Side-chain chemistry at the interface between a minibinder and a YlxR domain

A surface crowded with lysine and arginine poses two problems at once. Each of these side chains ends in a positive charge that is costly to remove from water, yet carries it on a flexible hydrocarbon stem that can pack against nonpolar groups. A binder residue may pair with the tip, lie along the stem or leave both to the solvent. These alternatives were examined for a 72-residue minibinder directed at such a surface on a YlxR domain-containing protein from Thermodesulfobacteriota. All structures were modelled, and the effect of each change was inferred from a computed assessment of the interface, without measurement.

The target sequence was: MPKKGHVPERTCIVCKRKMPKKDLLRFCIKENKIVLDKLQKEGGRGAYFCWGCLPKIKNLKVKRKLFHSLRIKNNEVEINYEEQ

The starting binder sequence was: SFDDPYEIYDYAIDLYVDVEERANAEVKRLMSMLKKLVDMAERGEGDEDDIMAKMEAIYDRFVKAVEEVKNQ

In the starting model, the binder's first helix and its flanking loops lay against target Lys16 and Lys18 and a helical stretch from Lys61 to Ser69. Its second helix faced the target loop residues Arg45 and Arg71. Each step made one change to the running best, and only improvements were carried forward.

The first step, Tyr11→His, replaced a ring on the binder's first helix that rested against target Lys16. Predicted affinity was essentially unchanged, and the starting design was retained. Histidine only grazed Lys16, while binder Asp14 now packed against that lysine and binder Val38 against target Arg71. Close contact from the tyrosine therefore seemed dispensable.

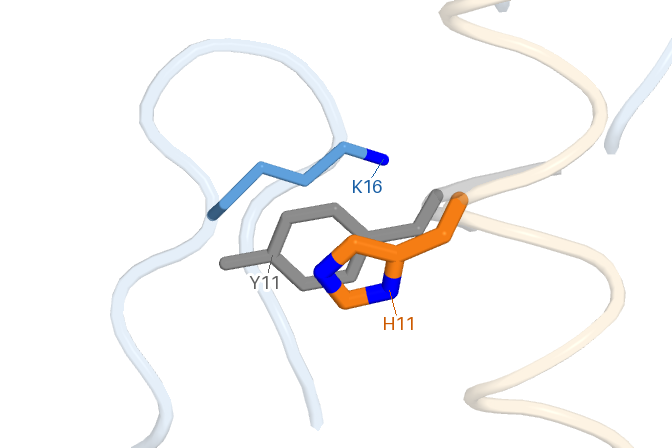
Binder Tyr11→His beside target Lys16, with the old side chain in gray, the new one in orange and the target residue in blue. These views use one predicted model apiece and draw its polar contacts as dashes; the text counts only contacts that most of the models share.

On the second helix, Glu42→Gln altered a residue that lay against target Arg45 and formed a salt bridge with target Arg71. The change was predicted to be harmful and was dropped. The variant could not be placed reliably on the target, so its contacts were unknown. Because glutamine is nearly the same shape as glutamate, the missing charge was the likely cause.

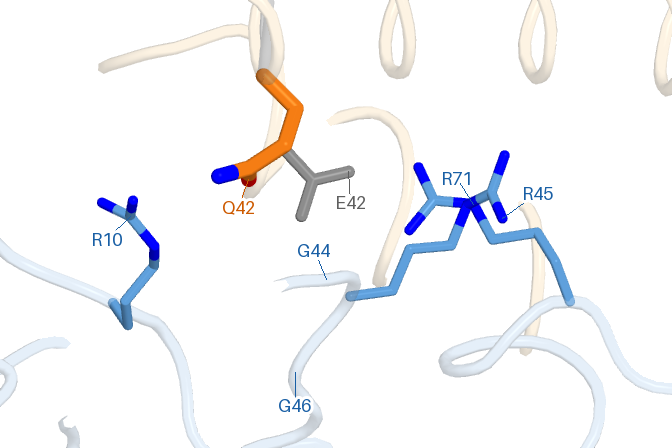
Glu42→Gln, laid onto the earlier design's pose, near target Arg10, Arg45 and Arg71.

Asp10→Leu exchanged a first-helix residue that made a backbone hydrogen bond with target Lys16. Predicted affinity increased greatly, and this variant became the running best. The leucine packed against target Thr11, Ile13 and Lys16, although binder Glu20 lost its packing on target His68. Those three residues probably offer a small nonpolar patch, which leucine can cover without the cost of dehydrating a carboxylate.

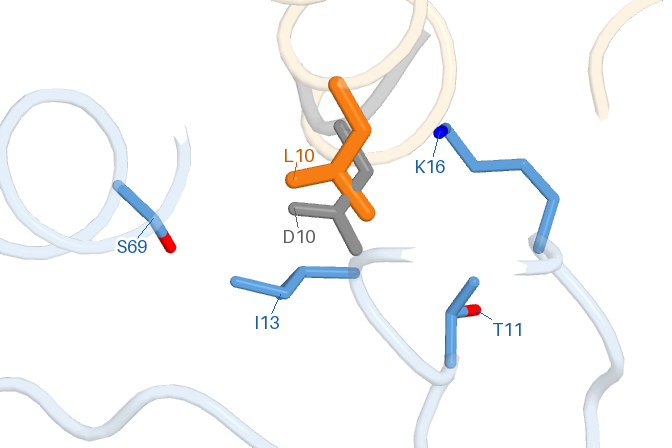
Asp10→Leu among target Thr11, Ile13, Lys16 and Ser69.

With Leu10 in place, Val38→Ala shortened a second-helix side chain that only brushed target Arg71. This was predicted to be helpful, and Ala38 was carried forward. Alanine made equally marginal contact, and binder Tyr9 lost a hydrogen bond to the backbone of target His68. The contacts did not explain the gain, though a smaller residue may leave the arginine more room.

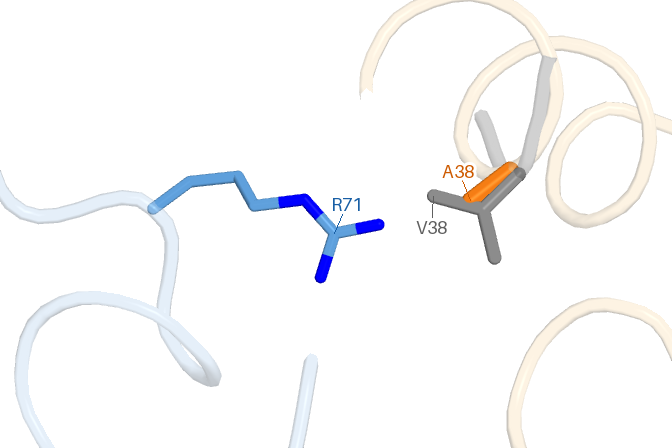
Val38→Ala next to target Arg71.

Binder Lys35 lay against the same arginine, and Lys35→Arg substituted one positive group for another. The change was predicted to be harmless but brought no benefit, so lysine stayed. Arg35 still packed against target Arg71; binder Tyr9 regained its hydrogen bond, and binder Val17 lost contact with target Lys61. Two long cations were apparently interchangeable here.

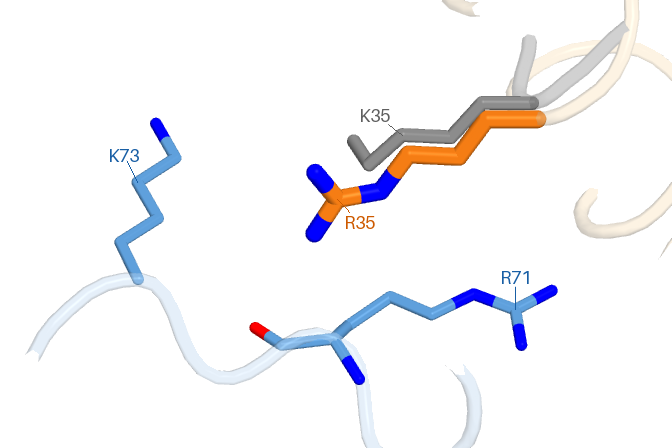
Lys35→Arg with target Arg71 and Lys73.

Near the end of the first helix, Asp18→Ala replaced the salt-bridge partner of target Lys61. Predicted affinity decreased sharply, and the aspartate was kept. No trustworthy arrangement of the complex emerged, which suggested that this ion pair helps to locate the binder along the target helix.

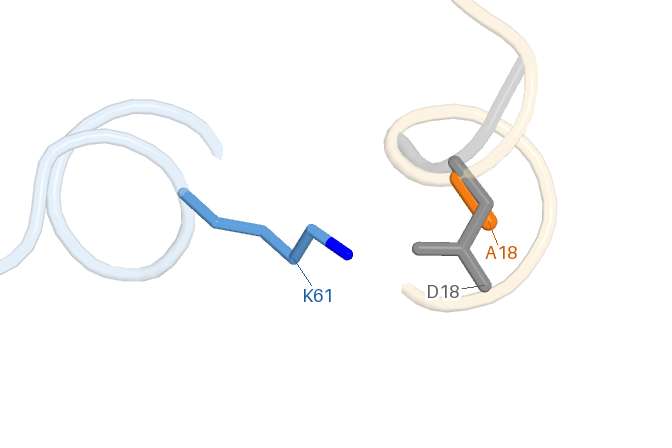
Asp18→Ala, superimposed on the earlier design's pose, opposite target Lys61.

Tyr11→Trp returned to the binder ring that leaned on target Lys16. The substitution was predicted to be harmful and was not adopted. Tryptophan packed against the same lysine, so the contacts gave no clear reason. Since the smaller histidine had been tolerated, the bulkier indole may have been harder to accommodate.

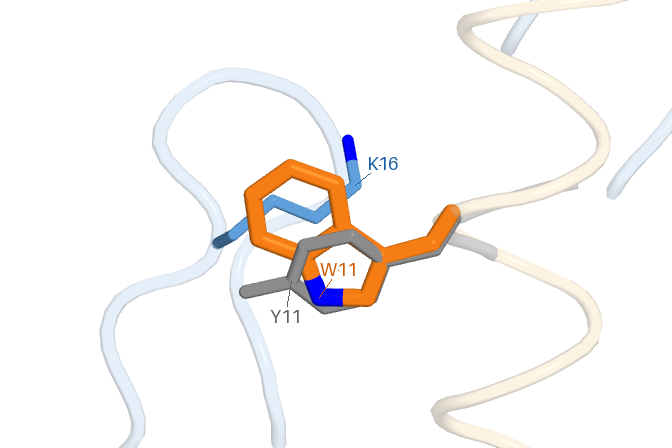
Tyr11→Trp alongside target Lys16.

The next step, Ala38→Phe, put an aromatic ring where the binder's methyl group scarcely reached target Arg71. A large decrease in predicted affinity followed, and alanine remained. Phenylalanine did pack against Arg71, but added contact need not be favorable. The ring plausibly crowded an arginine that also served the binder's nearby acids, consistent with the preference for alanine over valine.

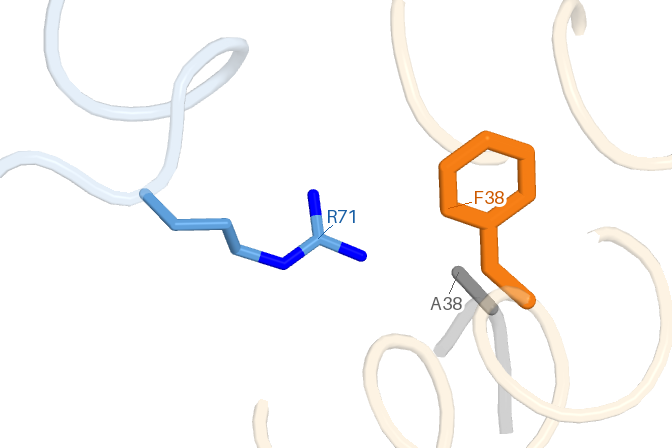
Ala38→Phe next to target Arg71.

Lys35→Glu reversed the charge of the binder lysine lying against target Arg71. Predicted affinity increased, and Glu35 joined Leu10 and Ala38 in the running best. The glutamate preserved the packing and formed salt bridges with target Arg71 and Lys73, while binder Glu42 gained packing against target Arg45. As lysine and arginine had performed alike, the benefit probably came from turning repulsion into attraction.

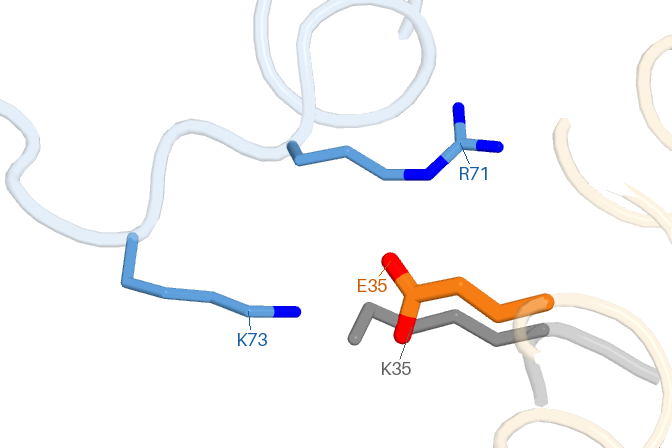
Lys35→Glu with target Arg71 and Lys73.

One helical turn along, Asp39→Gln placed a neutral amide where the binder had bridged both target Arg45 and Arg71. The change was predicted to be very harmful and was discarded. Gln39 rested against Arg71 with neither salt bridge, and binder Tyr6 acquired a hydrogen bond to target Ser69. These contacts seemed a poor exchange for a carboxylate shared between two arginines.

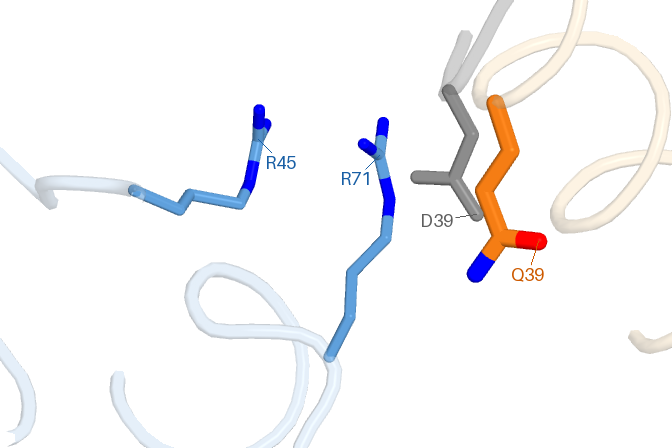
Asp39→Gln facing target Arg45 and Arg71.

By this stage binder Glu42 also paired with both arginines and packed against target Arg45. With Glu42→Tyr, predicted affinity decreased steeply, leaving the running best as it was. Tyrosine still lay against Arg45 and made hydrogen bonds to the backbone of target Gly44 and Arg45, but the ion pairs were gone. As with glutamine, the result pointed to a need for negative charge.

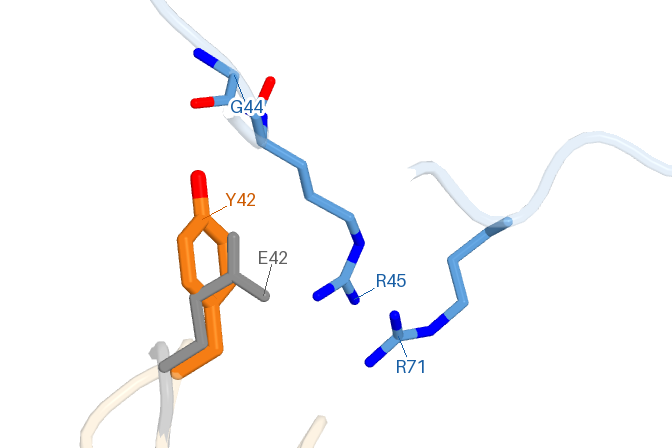
Glu42→Tyr near target Gly44, Arg45 and Arg71.

Tyr6→Glu changed a ring early in the first helix that made only glancing contact with target Thr11, Ile13, Gly46, Ala47 and Tyr48. It was predicted to be helpful and entered the running best. Glu6 formed a salt bridge with target Arg71, while binder Glu35 gave up its own bridge to that residue and binder Glu42 ceased packing against target Arg45. An ion pair was apparently worth more here than a loosely seated ring.

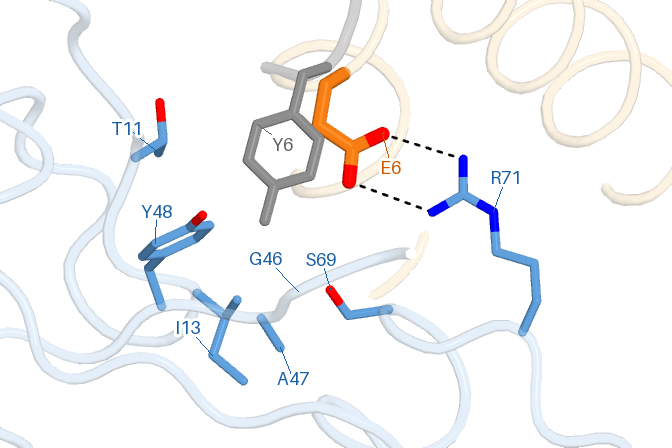
Tyr6→Glu amid target Thr11, Ile13, Tyr48, Ser69 and Arg71.

Glu42→Asp removed one methylene from a binder acid that still bridged target Arg45 and Arg71. Predicted affinity held steady, and glutamate was retained. Aspartate paired with Arg45 alone. Set beside the glutamine and tyrosine variants, this implied that charge mattered more than reach, at least with Glu6 now engaging Arg71.

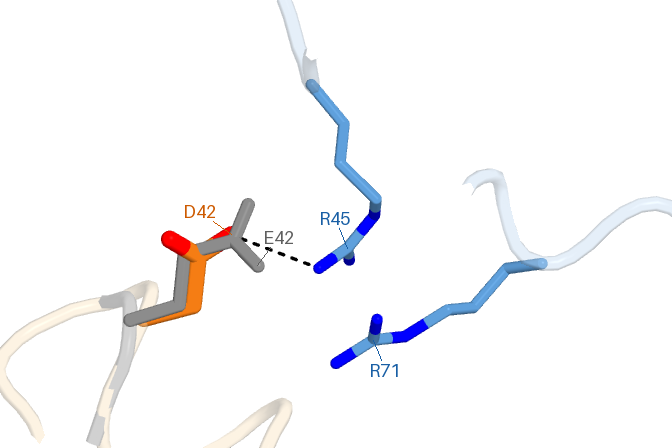
Glu42→Asp facing target Arg45 and Arg71.

Leu10→Lys introduced an amine where the binder covered target Thr11, Ile13 and Lys16. This was predicted to be strongly harmful, so leucine stayed. Of the three contacts, lysine kept only Ile13, and binder Asp4 lost a salt bridge with target Lys18. Residues of either charge had now fared much worse than leucine, supporting the reading of this patch as nonpolar.

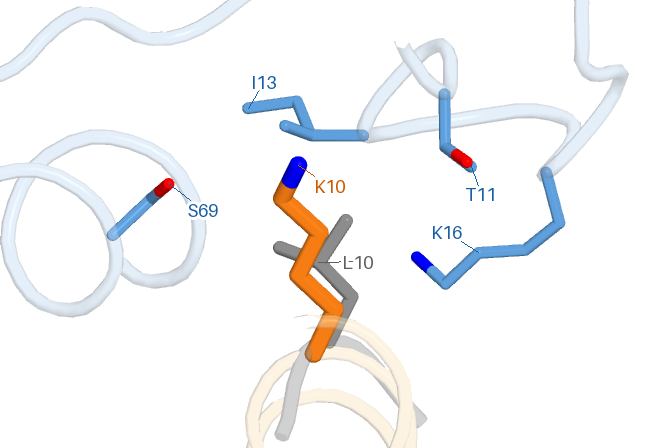
Leu10→Lys among target Thr11, Ile13, Lys16 and Ser69.

In the loop after the first helix, binder Glu20 formed a salt bridge with target Arg64 and a hydrogen bond with target His68. Glu20→Trp greatly decreased predicted affinity and was rejected. The modelled pose was too uncertain for contacts to be read. Loss of the ion pair, the bulk of the indole, or both could have been responsible.

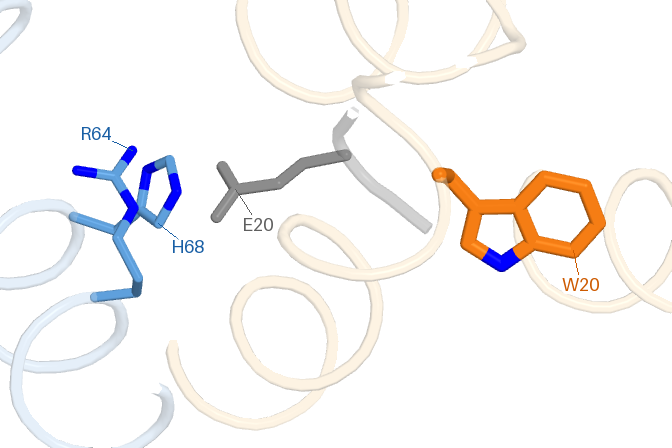
Glu20→Trp, overlaid on the earlier design's pose, near target Arg64 and His68.

Tyr16→Asn put a small amide in place of a first-helix ring that lay against target His68. The change was predicted to be harmless, though without an advantage it was not carried forward. Asparagine made little contact with the histidine, suggesting that the ring's packing had contributed little.

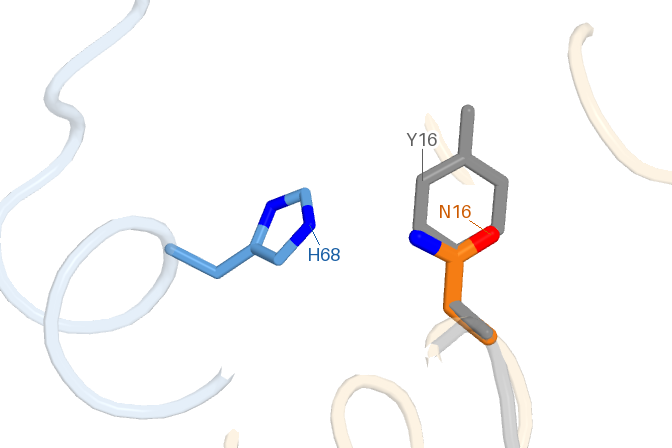
Tyr16→Asn beside target His68.

Ala38→Lys lengthened the binder residue at the fringe of target Arg71 and gave it a charge. Predicted affinity decreased markedly, and alanine was again kept. The amine sat close to the like-charged arginine. Binder Glu6 left Arg71 for target Arg10 and Thr11, and binder Glu35 and Glu42 lost their bridges to target Lys73 and Arg45, respectively. A single cation appeared to have unsettled the surrounding network.

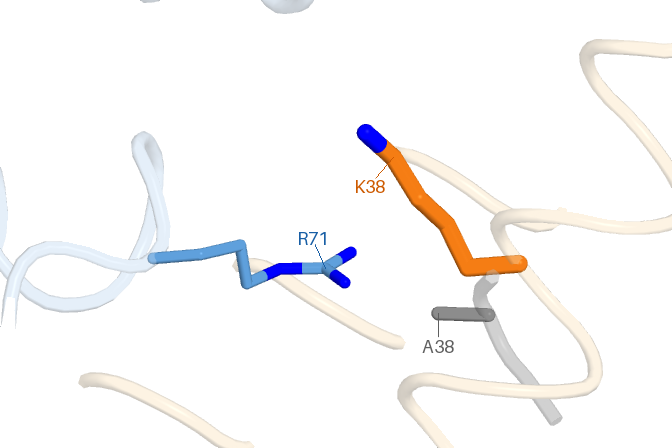
Ala38→Lys next to target Arg71.

Asp14→Trp replaced a first-helix acid that paired with both target Lys16 and Lys65. It was predicted to be severely harmful and was set aside. Tryptophan packed against target Ile13, Val14, Lys16 and Lys65 and hydrogen-bonded to the backbone of that isoleucine. However, both salt bridges disappeared, binder Leu10 lost contact with target Ile13 and Lys16, and binder Asp4 parted from target Lys18. The indole probably gained its contacts at the expense of more valuable ones.

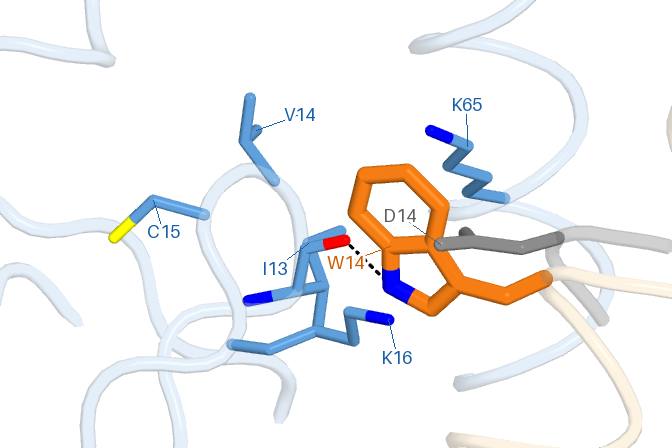
Asp14→Trp with target Ile13, Val14, Cys15, Lys16 and Lys65.

The best design overall thus carried Tyr6→Glu/Asp10→Leu/Lys35→Glu/Val38→Ala. Its interface was modelled with confidence, and its predicted affinity was far above that of the starting binder.

Its sequence was: SFDDPEEIYLYAIDLYVDVEERANAEVKRLMSMLEKLADMAERGEGDEDDIMAKMEAIYDRFVKAVEEVKNQ

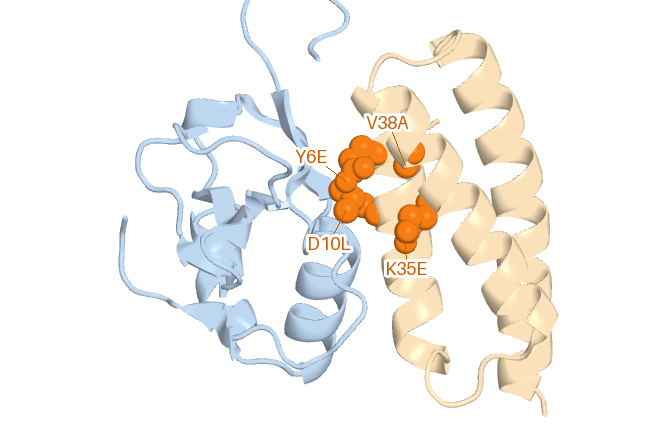
The whole final complex, with the target in pale blue, the binder in pale orange and the side chains that differ from the start as orange spheres.

Taken together, the predictions favored an acidic binder face around a compact nonpolar contact. Position 10 was best served by leucine, against target Thr11, Ile13 and the stem of Lys16. Along the first helix and the following loop, the favored acids were Asp14 for target Lys16 and Lys65, Asp18 for Lys61, and Glu20 for Arg64. A second group, binder Glu6, Glu35, Asp39 and either acid at position 42, surrounded target Arg45, Arg71 and Lys73, with a small residue preferred at position 38. Binder Ile13 and Val17 packed along the target helix, and binder Asp3 and Asp4 paired with target Lys18, but none of these was varied. The binder tyrosines at positions 11 and 16 each tolerated a smaller polar replacement.

The predictions disfavored a charge of either sign at binder position 10, bulk or positive charge at 38, and tryptophan at 11. Most consistently, they disfavored exchanging a paired carboxylate for a neutral side chain, even one that made new packing contacts and hydrogen bonds.